# Nanobody mutations against an antibiotic biosynthesis monooxygenase

The target was an antibiotic biosynthesis monooxygenase from Solirubrobacterales, possibly a single domain of the full protein. The binder, a 117-residue nanobody, addressed a largely helical, hydrophobic site on it.

Target sequence: MSVRTAVTMTLDKDDLDEVVGIFTTFIKDVQEKDYGVLTYHYFVDDGDRPVIHVFEEYESSKAHLDHFANIDMQAVARLMELVTLSEPHYYGEPSVDEQELLKGFGNVHYHRPLISIEEPATR

Starting nanobody: EVQLVESGGGLVQTGGSLRLSCTASGSITIFSLMGWYRQVPGTQYELVAGIFSAGNTGYEDSVKGRFTISRDNAKNTLYLQMNSLKPEDTGMYYCAGIRFTGGRSSWGQGTQVTVSS

Modelled complex:
């Protein structure tokens, strides 16, 4: 069962270039070694106080946990000096291990599947 | 607010070992990431070793294979086993707990590690 997470980040505009550099490193690492990551997307609102929206999709709960096993912790620690995270949103069926991981993120909003397409349309 | 207190620093010869401990006044599971930072001469702090709440660990390249971070949630204690110590490992070592949301990060007062030639 695939799982999805969403979080937003707020930051000082003067730090945006450094934060994008950190995201570039995460994207490179994901593409090279995180084989269970299905999507890993960053979007930014325009304005004097940027808000970054982060959407991630993993093929399974295990793939989600493996991403944290692979992530550059020094880069994460630096990122947390520069940004403030919103409360995360989790979409799927959380495993016990995922729930333990996410306790460190504060109050997590869990959303169970309701209805979905089974497969994309083919041309 | 969780308080963190480091211990286990000291003077050791090159090639020696030390084990640092960081005892918390409350549950360490509230931290997304716990780690050991060191301040090298010249005032720059660096994350030497980190551990996520789920148990995943990470290390600065210069200490990989020599240092091991671990924790005991029942004792609310974080450890750093430091083997094959080198003079460049000399510095003040700080235990830190980082919360991604929902509160302030916590830092200990530091413990000095000195590695003699």
């Amino acid at each position: 069962m695939s799982v999805r997470t969403a979080v937003t980040m707020t930051l000082d505009k003067d730090d945006l270039d450094e934060v994008v550099g950190i995201f570039t490193t995460f994207i490179k690492d994901v593409q090279e070694k995180d084989y269970g990551v299905l999507t890993y997307h960053y979007f930014v609102d325009d304005g004097d106080r940027p808000v970054i929206h982060v959407f991630e999709e993993y093929e399974s709960s295990k793939a989600h946990l493996d991403h944290f096993a692979n992530i550059d912790m020094q880069a994460v620690a630096r990122l947390m000096e520069l940004v403030t995270l919103s409360e995360p949103h989790y979409y799927g069926e959380p495993s016990v291990d995922e729930q333990e991981l996410l306790k460190g993120f504060g109050n997590v909003h869990y959303h169970r599947p309701l209805i979905s397409i089974e497969e994309p349309a083919t041309r | 607010e969780v308080q963190l207190v480091e211990s286990g620093g000291g003077l050791v010869q090159t090639g020696g070992s030390l084990r640092l401990s960081c005892t918390a006044s409350g549950s360490i599971t509230i931290f997304s990431l716990m780690g050991w930072y060191r301040q090298v001469p010249g005032t720059q702090y660096e994350l030497v070793a980190g551990i996520f709440s789920a148990g995943n660990t990470g290390y600065e390249d210069s200490v990989k294979g020599r240092f091991t971070i671990s924790r005991d949630n029942a004792k609310n204690t974080l450890y750093l086993q430091m083997n094959s110590l080198k003079p460049e490992d000399t510095g003040m070592y700080y235990c830190a707990g980082i919360r991604f949301t929902g509160g302030r990060s916590s830092w200990g007062q530091g413990t000095q590690v000195t590695v003699s030639s």

Residues are numbered sequentially along each chain, without an antibody numbering scheme. All structures and changes in binding were computed, and none was measured. Each variant was made from, and compared with, the best design so far, called the working design. Mutated residues belong to the nanobody, and the residues they contact belong to the target.

## Ala54→Val and Phe100→Tyr

Ala54 in CDR2 rested on Leu101, and Phe100 in CDR3 lay against Val76, Met80, Leu85 and Phe105. Predicted binding was much weaker with this pair. No reliable pose emerged, so the cause was uncertain, although a hydroxyl may have been unwelcome among those nonpolar neighbors.

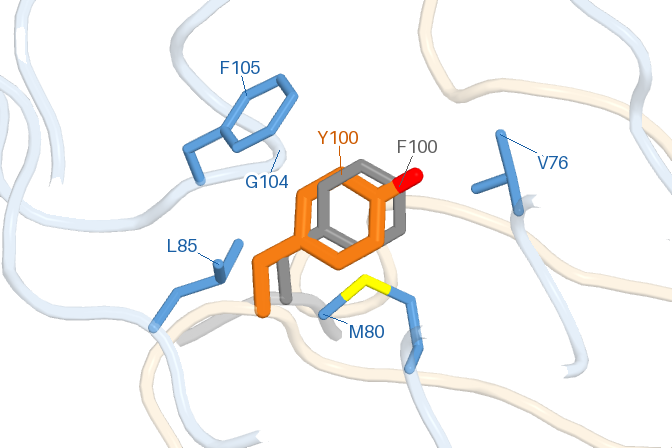
Phe100→Tyr near target Val76, Met80, Leu85 and Phe105, with the old side chain gray, the new one orange and target residues blue. Here and below, any dashes link polar atoms that lie close in one sampled model; only those that persist from model to model count as bonds in the text.

## Ala54→Ser and Thr101→Ser

Ala54 contacted Leu101, while Thr101 in CDR3 touched Leu85 and hydrogen-bonded to the Phe105 backbone. Changing both was predicted to be harmless but no help, and the starting design stayed. Ser54 still reached Leu101, and Ser101 kept the hydrogen bond while trading Leu85 for Phe105. Although the nanobody's Phe52 lost Phe68, both small substitutions seemed tolerated.

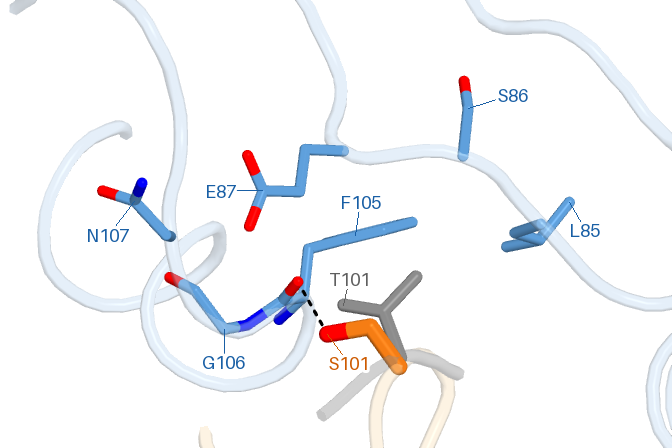
Thr101→Ser beside target Leu85 and Phe105.

## Gly50→Ala and Gly58→Ile

Both CDR2 glycines only grazed Met73. Giving them side chains was expected to reduce affinity. The complex could not be modelled confidently, leaving crowding near Met73 or a disturbed CDR2 as conjectures.

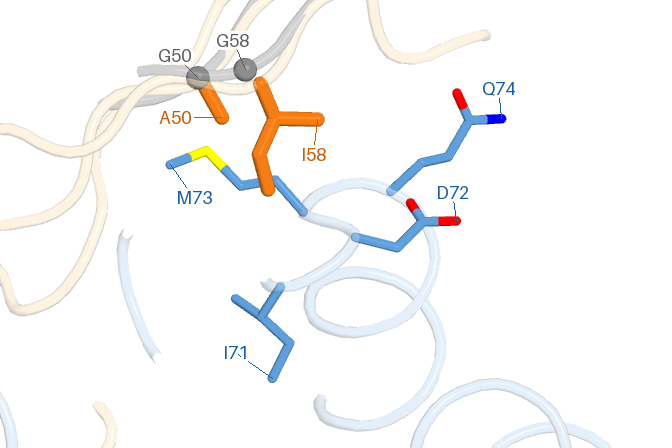
Gly50→Ala and Gly58→Ile near target Met73, with the variant overlaid on the earlier pose.

## Ala54→Gly and Thr101→Val

Ala54 sat on Leu101, and Thr101 contacted Leu85 and the Phe105 backbone. The pair was predicted to improve binding and became the working design. Gly54 merely brushed Glu100 and Leu101, while Val101 gave up the hydrogen bond and lay against Ser86, Glu87, Pro88 and Phe105. Either extra room for CDR2 or broader packing by CDR3 could have been responsible.

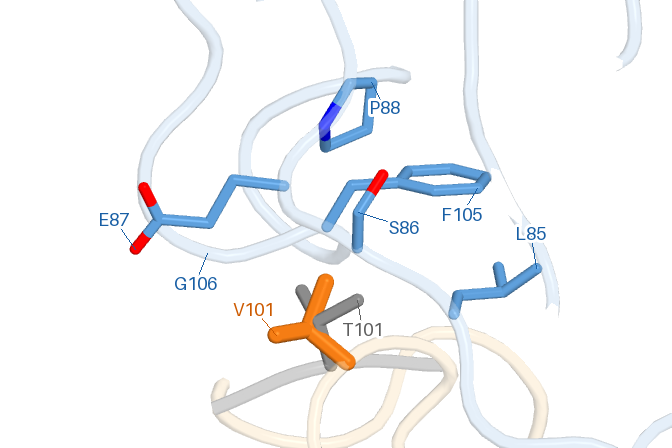
Thr101→Val near target Ser86, Glu87, Pro88 and Phe105.

## Phe52→Leu and Phe100→Lys

Phe52 in CDR2 touched Phe68, Ile71 and Met73, and Phe100 lay among Val76, Met80, Leu85 and Phe105. Replacing both was predicted to be very harmful. There was no trustworthy pose. Burying lysine's charge in a hydrophobic patch was a plausible cause, though this variant could not separate the two mutations.

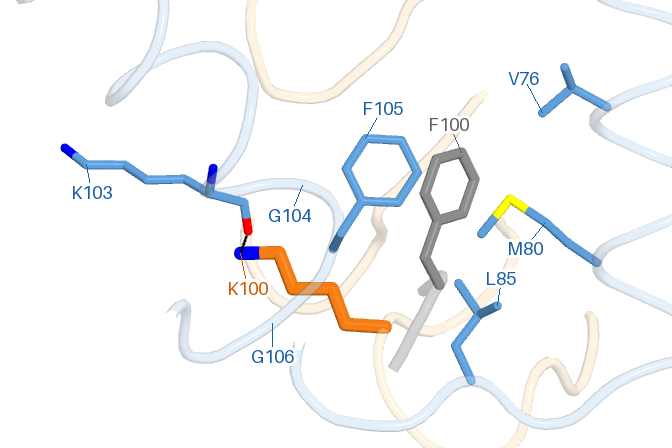
Phe100→Lys near target Val76, Met80, Leu85 and Phe105.

## Asn56→Phe and Ile98→Tyr

Asn56 in CDR2 scarcely reached Leu65, Ala69 and Met73, while Ile98 in CDR3 contacted Ala77 and Met80. Predicted binding was stronger, and both mutations were carried forward. Phe56 settled on Leu65, Phe68 and Ala69, and Tyr98 met Ala77 and Glu81. Elsewhere, Ser32 gained Phe105 and Phe52 gained Val76. Covering a nonpolar helix face with an aromatic ring at 56 probably contributed.

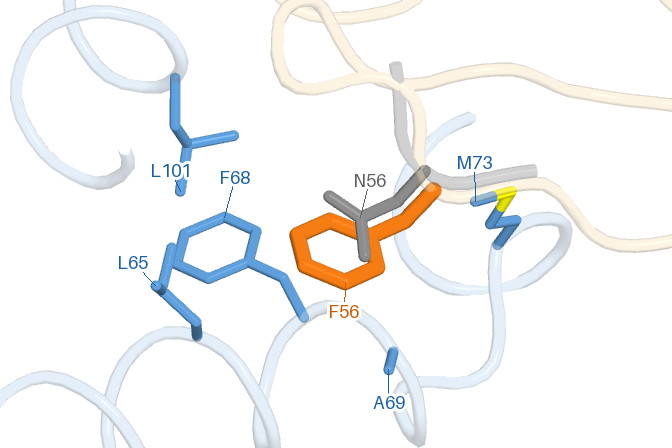
Asn56→Phe beside target Leu65, Phe68 and Ala69.

## Tyr98→Met and Gly102→Ala

Tyr98 lay on Ala77 and Glu81, and Gly102 in CDR3 made only glancing contact with Thr84 and Leu85. These mutations were expected to enhance affinity, and both entered the working design. Met98 contacted Met80, while Ala102 touched Leu82 and Val83 and hydrogen-bonded through its backbone to Val83 and Thr84. Leu33, Phe56 and Phe100 picked up Met80, Leu101 and Leu79, respectively. A flexible methionine and a less floppy backbone may together have seated CDR3 more closely.

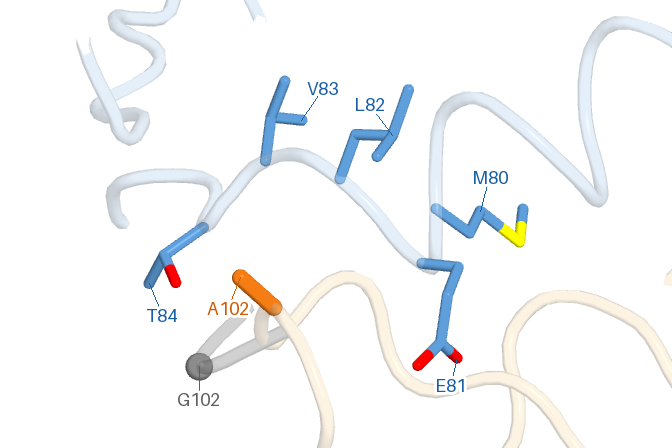
Gly102→Ala near target Leu82, Val83 and Thr84, with the old binder overlaid on the new pose.

## Gly54→Ile and Phe100→Tyr

Gly54 skimmed Glu100 and Leu101. Phe100 now contacted Leu79, Met80, Val83, Leu85 and Phe105, and shared a backbone hydrogen bond with Leu85. The variant was predicted to impair binding. Ile54 pressed on Glu100 and Leu101, but Tyr100 lost Leu79 and Val83. Phe56 also left Leu101, and the backbone bond from the nanobody's Gly103 to Glu81 disappeared. Added bulk at either position may have shifted the loops.

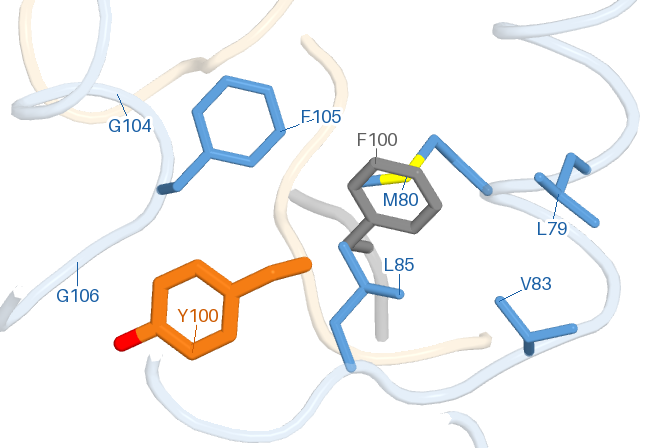
Phe100→Tyr among target Leu79, Met80, Val83, Leu85 and Phe105.

## Phe52→Leu

By this point Phe52 touched Phe68, Ile71, Met73, Val76 and Leu101. Leucine alone was predicted to be helpful and joined the working design. It retained only Phe68 and Met73, but Ser53 gained a hydrogen bond to the Glu100 backbone, Met98 reached Glu81 and Phe100 reached Met9. The smaller side chain apparently let other residues settle in, at the cost of framework Leu47's backbone bond to Gln74. This also pointed to Lys100 as the problem in the earlier pairing.

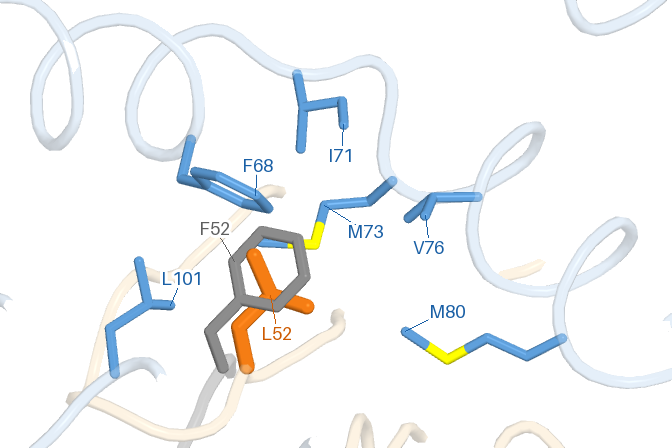
Phe52→Leu near target Phe68, Ile71, Met73 and Val76.

## Ser53→Gly and Gly54→Lys

Ser53 in CDR2 hydrogen-bonded to the backbones of Glu100, Leu101 and Gly104, while Gly54 lightly touched Glu100 and Leu101. Predicted binding became far weaker. Lys54 formed a salt bridge with Glu100, but Gly53 made none of serine's bonds, and Phe100 lost Met9. An exposed ion pair was probably poor compensation for that network.

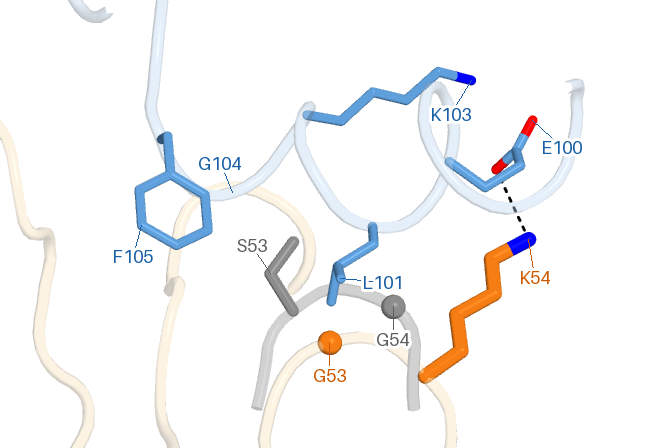
Ser53→Gly and Gly54→Lys beside target Glu100, Leu101 and Gly104.

## Gly54→Tyr and Phe56→Trp

Gly54 bordered Glu100 and Leu101, and Phe56 covered Leu65, Phe68, Ala69 and Leu101. The two larger aromatics were expected to reduce affinity sharply. No dependable pose was obtained, so overcrowding of CDR2 could only be suspected.

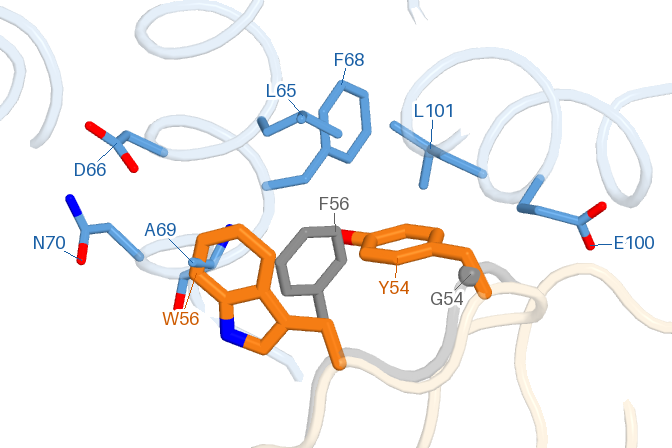
Gly54→Tyr and Phe56→Trp near target Leu65, Phe68, Glu100 and Leu101, with the variant overlaid on the earlier pose.

## Ile30→Gln and Phe56→Asp

Ile30 in CDR1 hardly met Gly104, whereas Phe56 lay on Leu65, Phe68, Ala69 and Leu101. Together the mutations were predicted to impair binding severely. Gln30 remained peripheral, and Asp56 kept only Ala69. Replacing a ring with a short, charged side chain on a hydrophobic surface was the likelier cause.

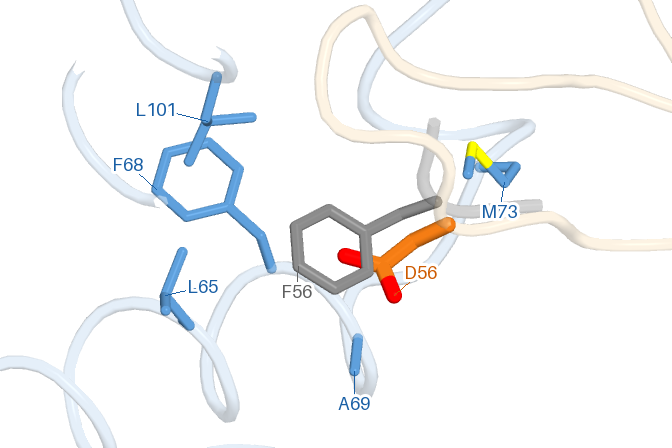
Phe56→Asp beside target Leu65, Phe68, Ala69 and Leu101.

## Gly54→Gln and Val101→Ile

Gly54 grazed Glu100 and Leu101, and Val101 now had only marginal contact with Met80, Val83 and Thr84. Predicted binding was much weaker for this variant. Gln54 reached Asp97 and Leu101, and Ile101 reached Glu87, Phe105 and Gly106. However, Ser32 lost Met80 and Phe105, and Ser53 lost its bond to Glu100, suggesting that the larger residues displaced established contacts.

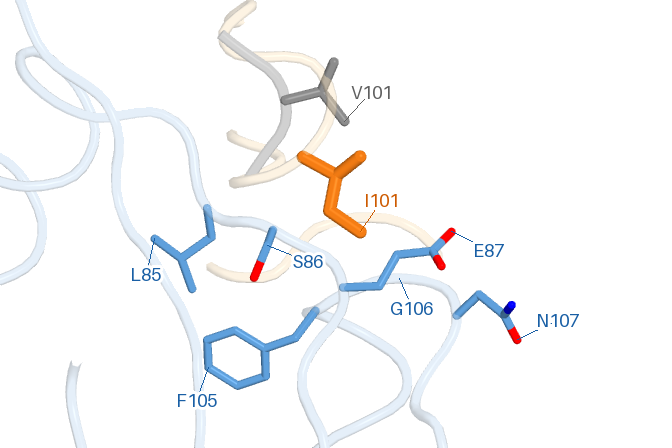
Val101→Ile near target Glu87, Phe105 and Gly106, with the old binder overlaid on the new pose.

## Gly54→Leu and Phe56→Trp

Gly54 sat loosely by Glu100 and Leu101, with Phe56 on Leu65, Phe68, Ala69 and Leu101. This combination was predicted to be strongly harmful. Leu54 contacted Asp97, Glu100 and Leu101, while Trp56 lost Leu101. In CDR1, Ser32 lost Met80 and Phe105, and Leu33 lost Met80. Extra bulk in CDR2 may have levered the neighboring loop away.

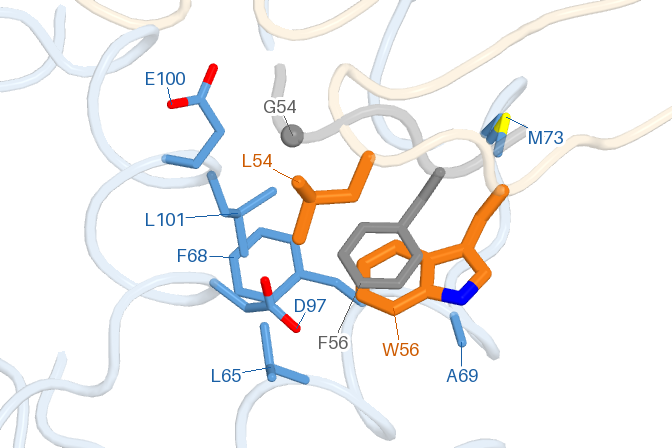
Gly54→Leu and Phe56→Trp near target Leu65, Phe68, Asp97 and Leu101.

## Thr29→Ile and Ala102→Pro

Thr29 in CDR1 just brushed Gly104, while Ala102 rested on Val83 and made backbone hydrogen bonds to Val83 and Thr84. The pair was expected to reduce affinity. Ile29 stayed at the margin. Pro102 touched Glu81 through Thr84 but made neither bond, and Gly103's bond to Glu81 also went. Proline's rigid ring and missing amide hydrogen probably disrupted the backbone pairing.

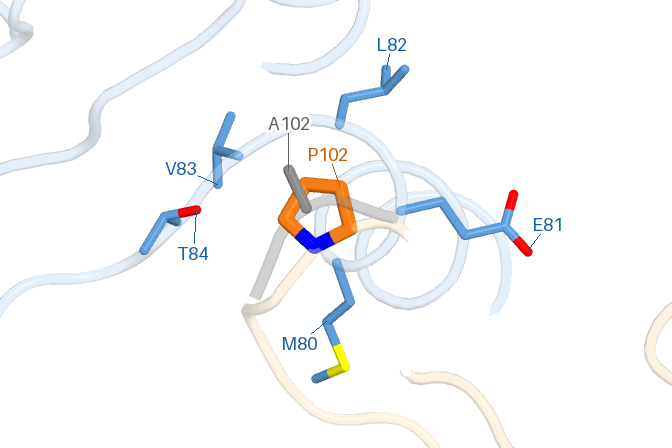
Ala102→Pro beside target Glu81, Leu82, Val83 and Thr84.

## Ser32→Glu

Ser32 in CDR1 contacted Met80 and Phe105 and hydrogen-bonded to the Gly104 backbone. Glutamate was predicted to impair binding greatly. It touched Gly104 and Phe105 without the hydrogen bond, Leu33 shifted from Met80 to Met73, and Ser53 lost its bonds to Glu100 and Gly104. A long, charged side chain appeared to fit this tight spot poorly.

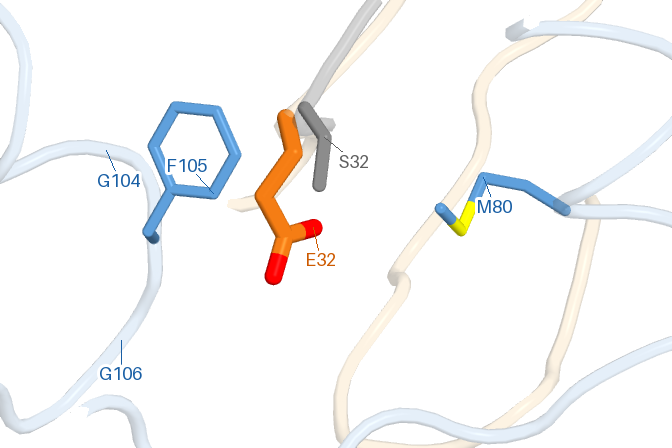
Ser32→Glu near target Met80, Gly104 and Phe105.

## Ala102→Asp

Ala102 lay against Val83, its backbone bonded to Val83 and Thr84. With aspartate, predicted binding was weaker. Asp102 only skimmed Thr84, Gly103 lost its bond to Glu81, and Phe100 lost Met9. The carboxylate may have been unwelcome beside nonpolar Val83 and acidic Glu81, loosening CDR3.

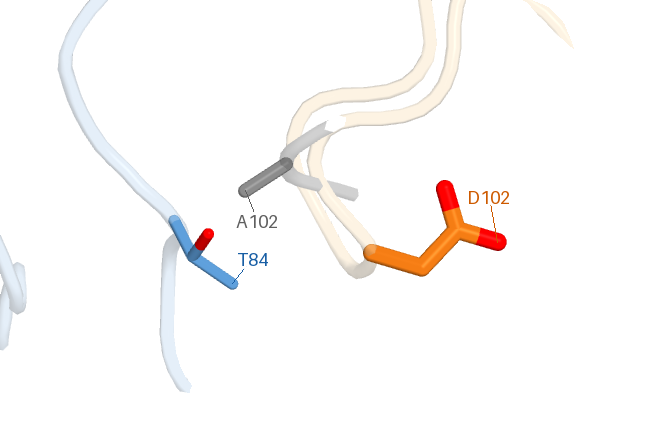
Ala102→Asp near target Thr84, with the old binder overlaid on the new pose.

## The resulting design

The best design overall carried Phe52→Leu, Ala54→Gly, Asn56→Phe, Ile98→Met, Thr101→Val and Gly102→Ala. Its interface was modelled confidently, and its predicted binding was much stronger than that of the starting nanobody.

Resulting nanobody: EVQLVESGGGLVQTGGSLRLSCTASGSITIFSLMGWYRQVPGTQYELVAGILSGGFTGYEDSVKGRFTISRDNAKNTLYLQMNSLKPEDTGMYYCAGMRFVAGRSSWGQGTQVTVSS

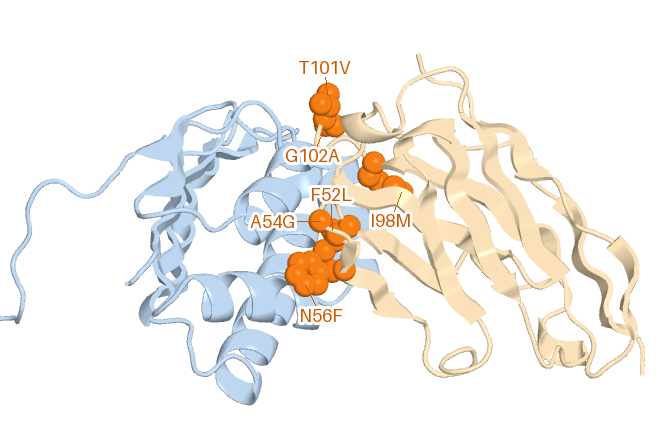
The whole complex, with the target pale blue, the nanobody pale orange and side chains that differ from the start as orange spheres.

## What the predictions favor

The predictions favored hydrophobic side chains of well-matched size. The nanobody's Phe100 occupied the target patch formed by Met9, Leu79, Met80, Val83, Leu85 and Phe105, while Phe56 covered Leu65, Phe68, Ala69 and Leu101. Leucine was preferred to phenylalanine at 52, against Phe68 and Met73. Leu33 and Met98 met the target's Met80, and framework Leu47 lay on Met73 and Gln74.

Small residues supplied hydrogen bonds to the target's backbone: Ser32 to Gly104, Ser53 to Glu100, Leu101 and Gly104, and the main chain of Ala102 and Gly103 to Glu81, Val83 and Thr84. Position 54 fared best as glycine. Every variant with a residue larger than serine there had weaker predicted binding, although each carried a second mutation.

The predictions argued most directly against glutamate at 32 and aspartate at 102. Paired mutations also cautioned against tyrosine or lysine at 100, tryptophan or aspartate at 56, proline at 102, removing Ser53's hydroxyl, and enlarging Gly50 and Gly58 together. New contacts at a mutated position were a poor guide when they came at the expense of these hydrogen bonds and the packing around them.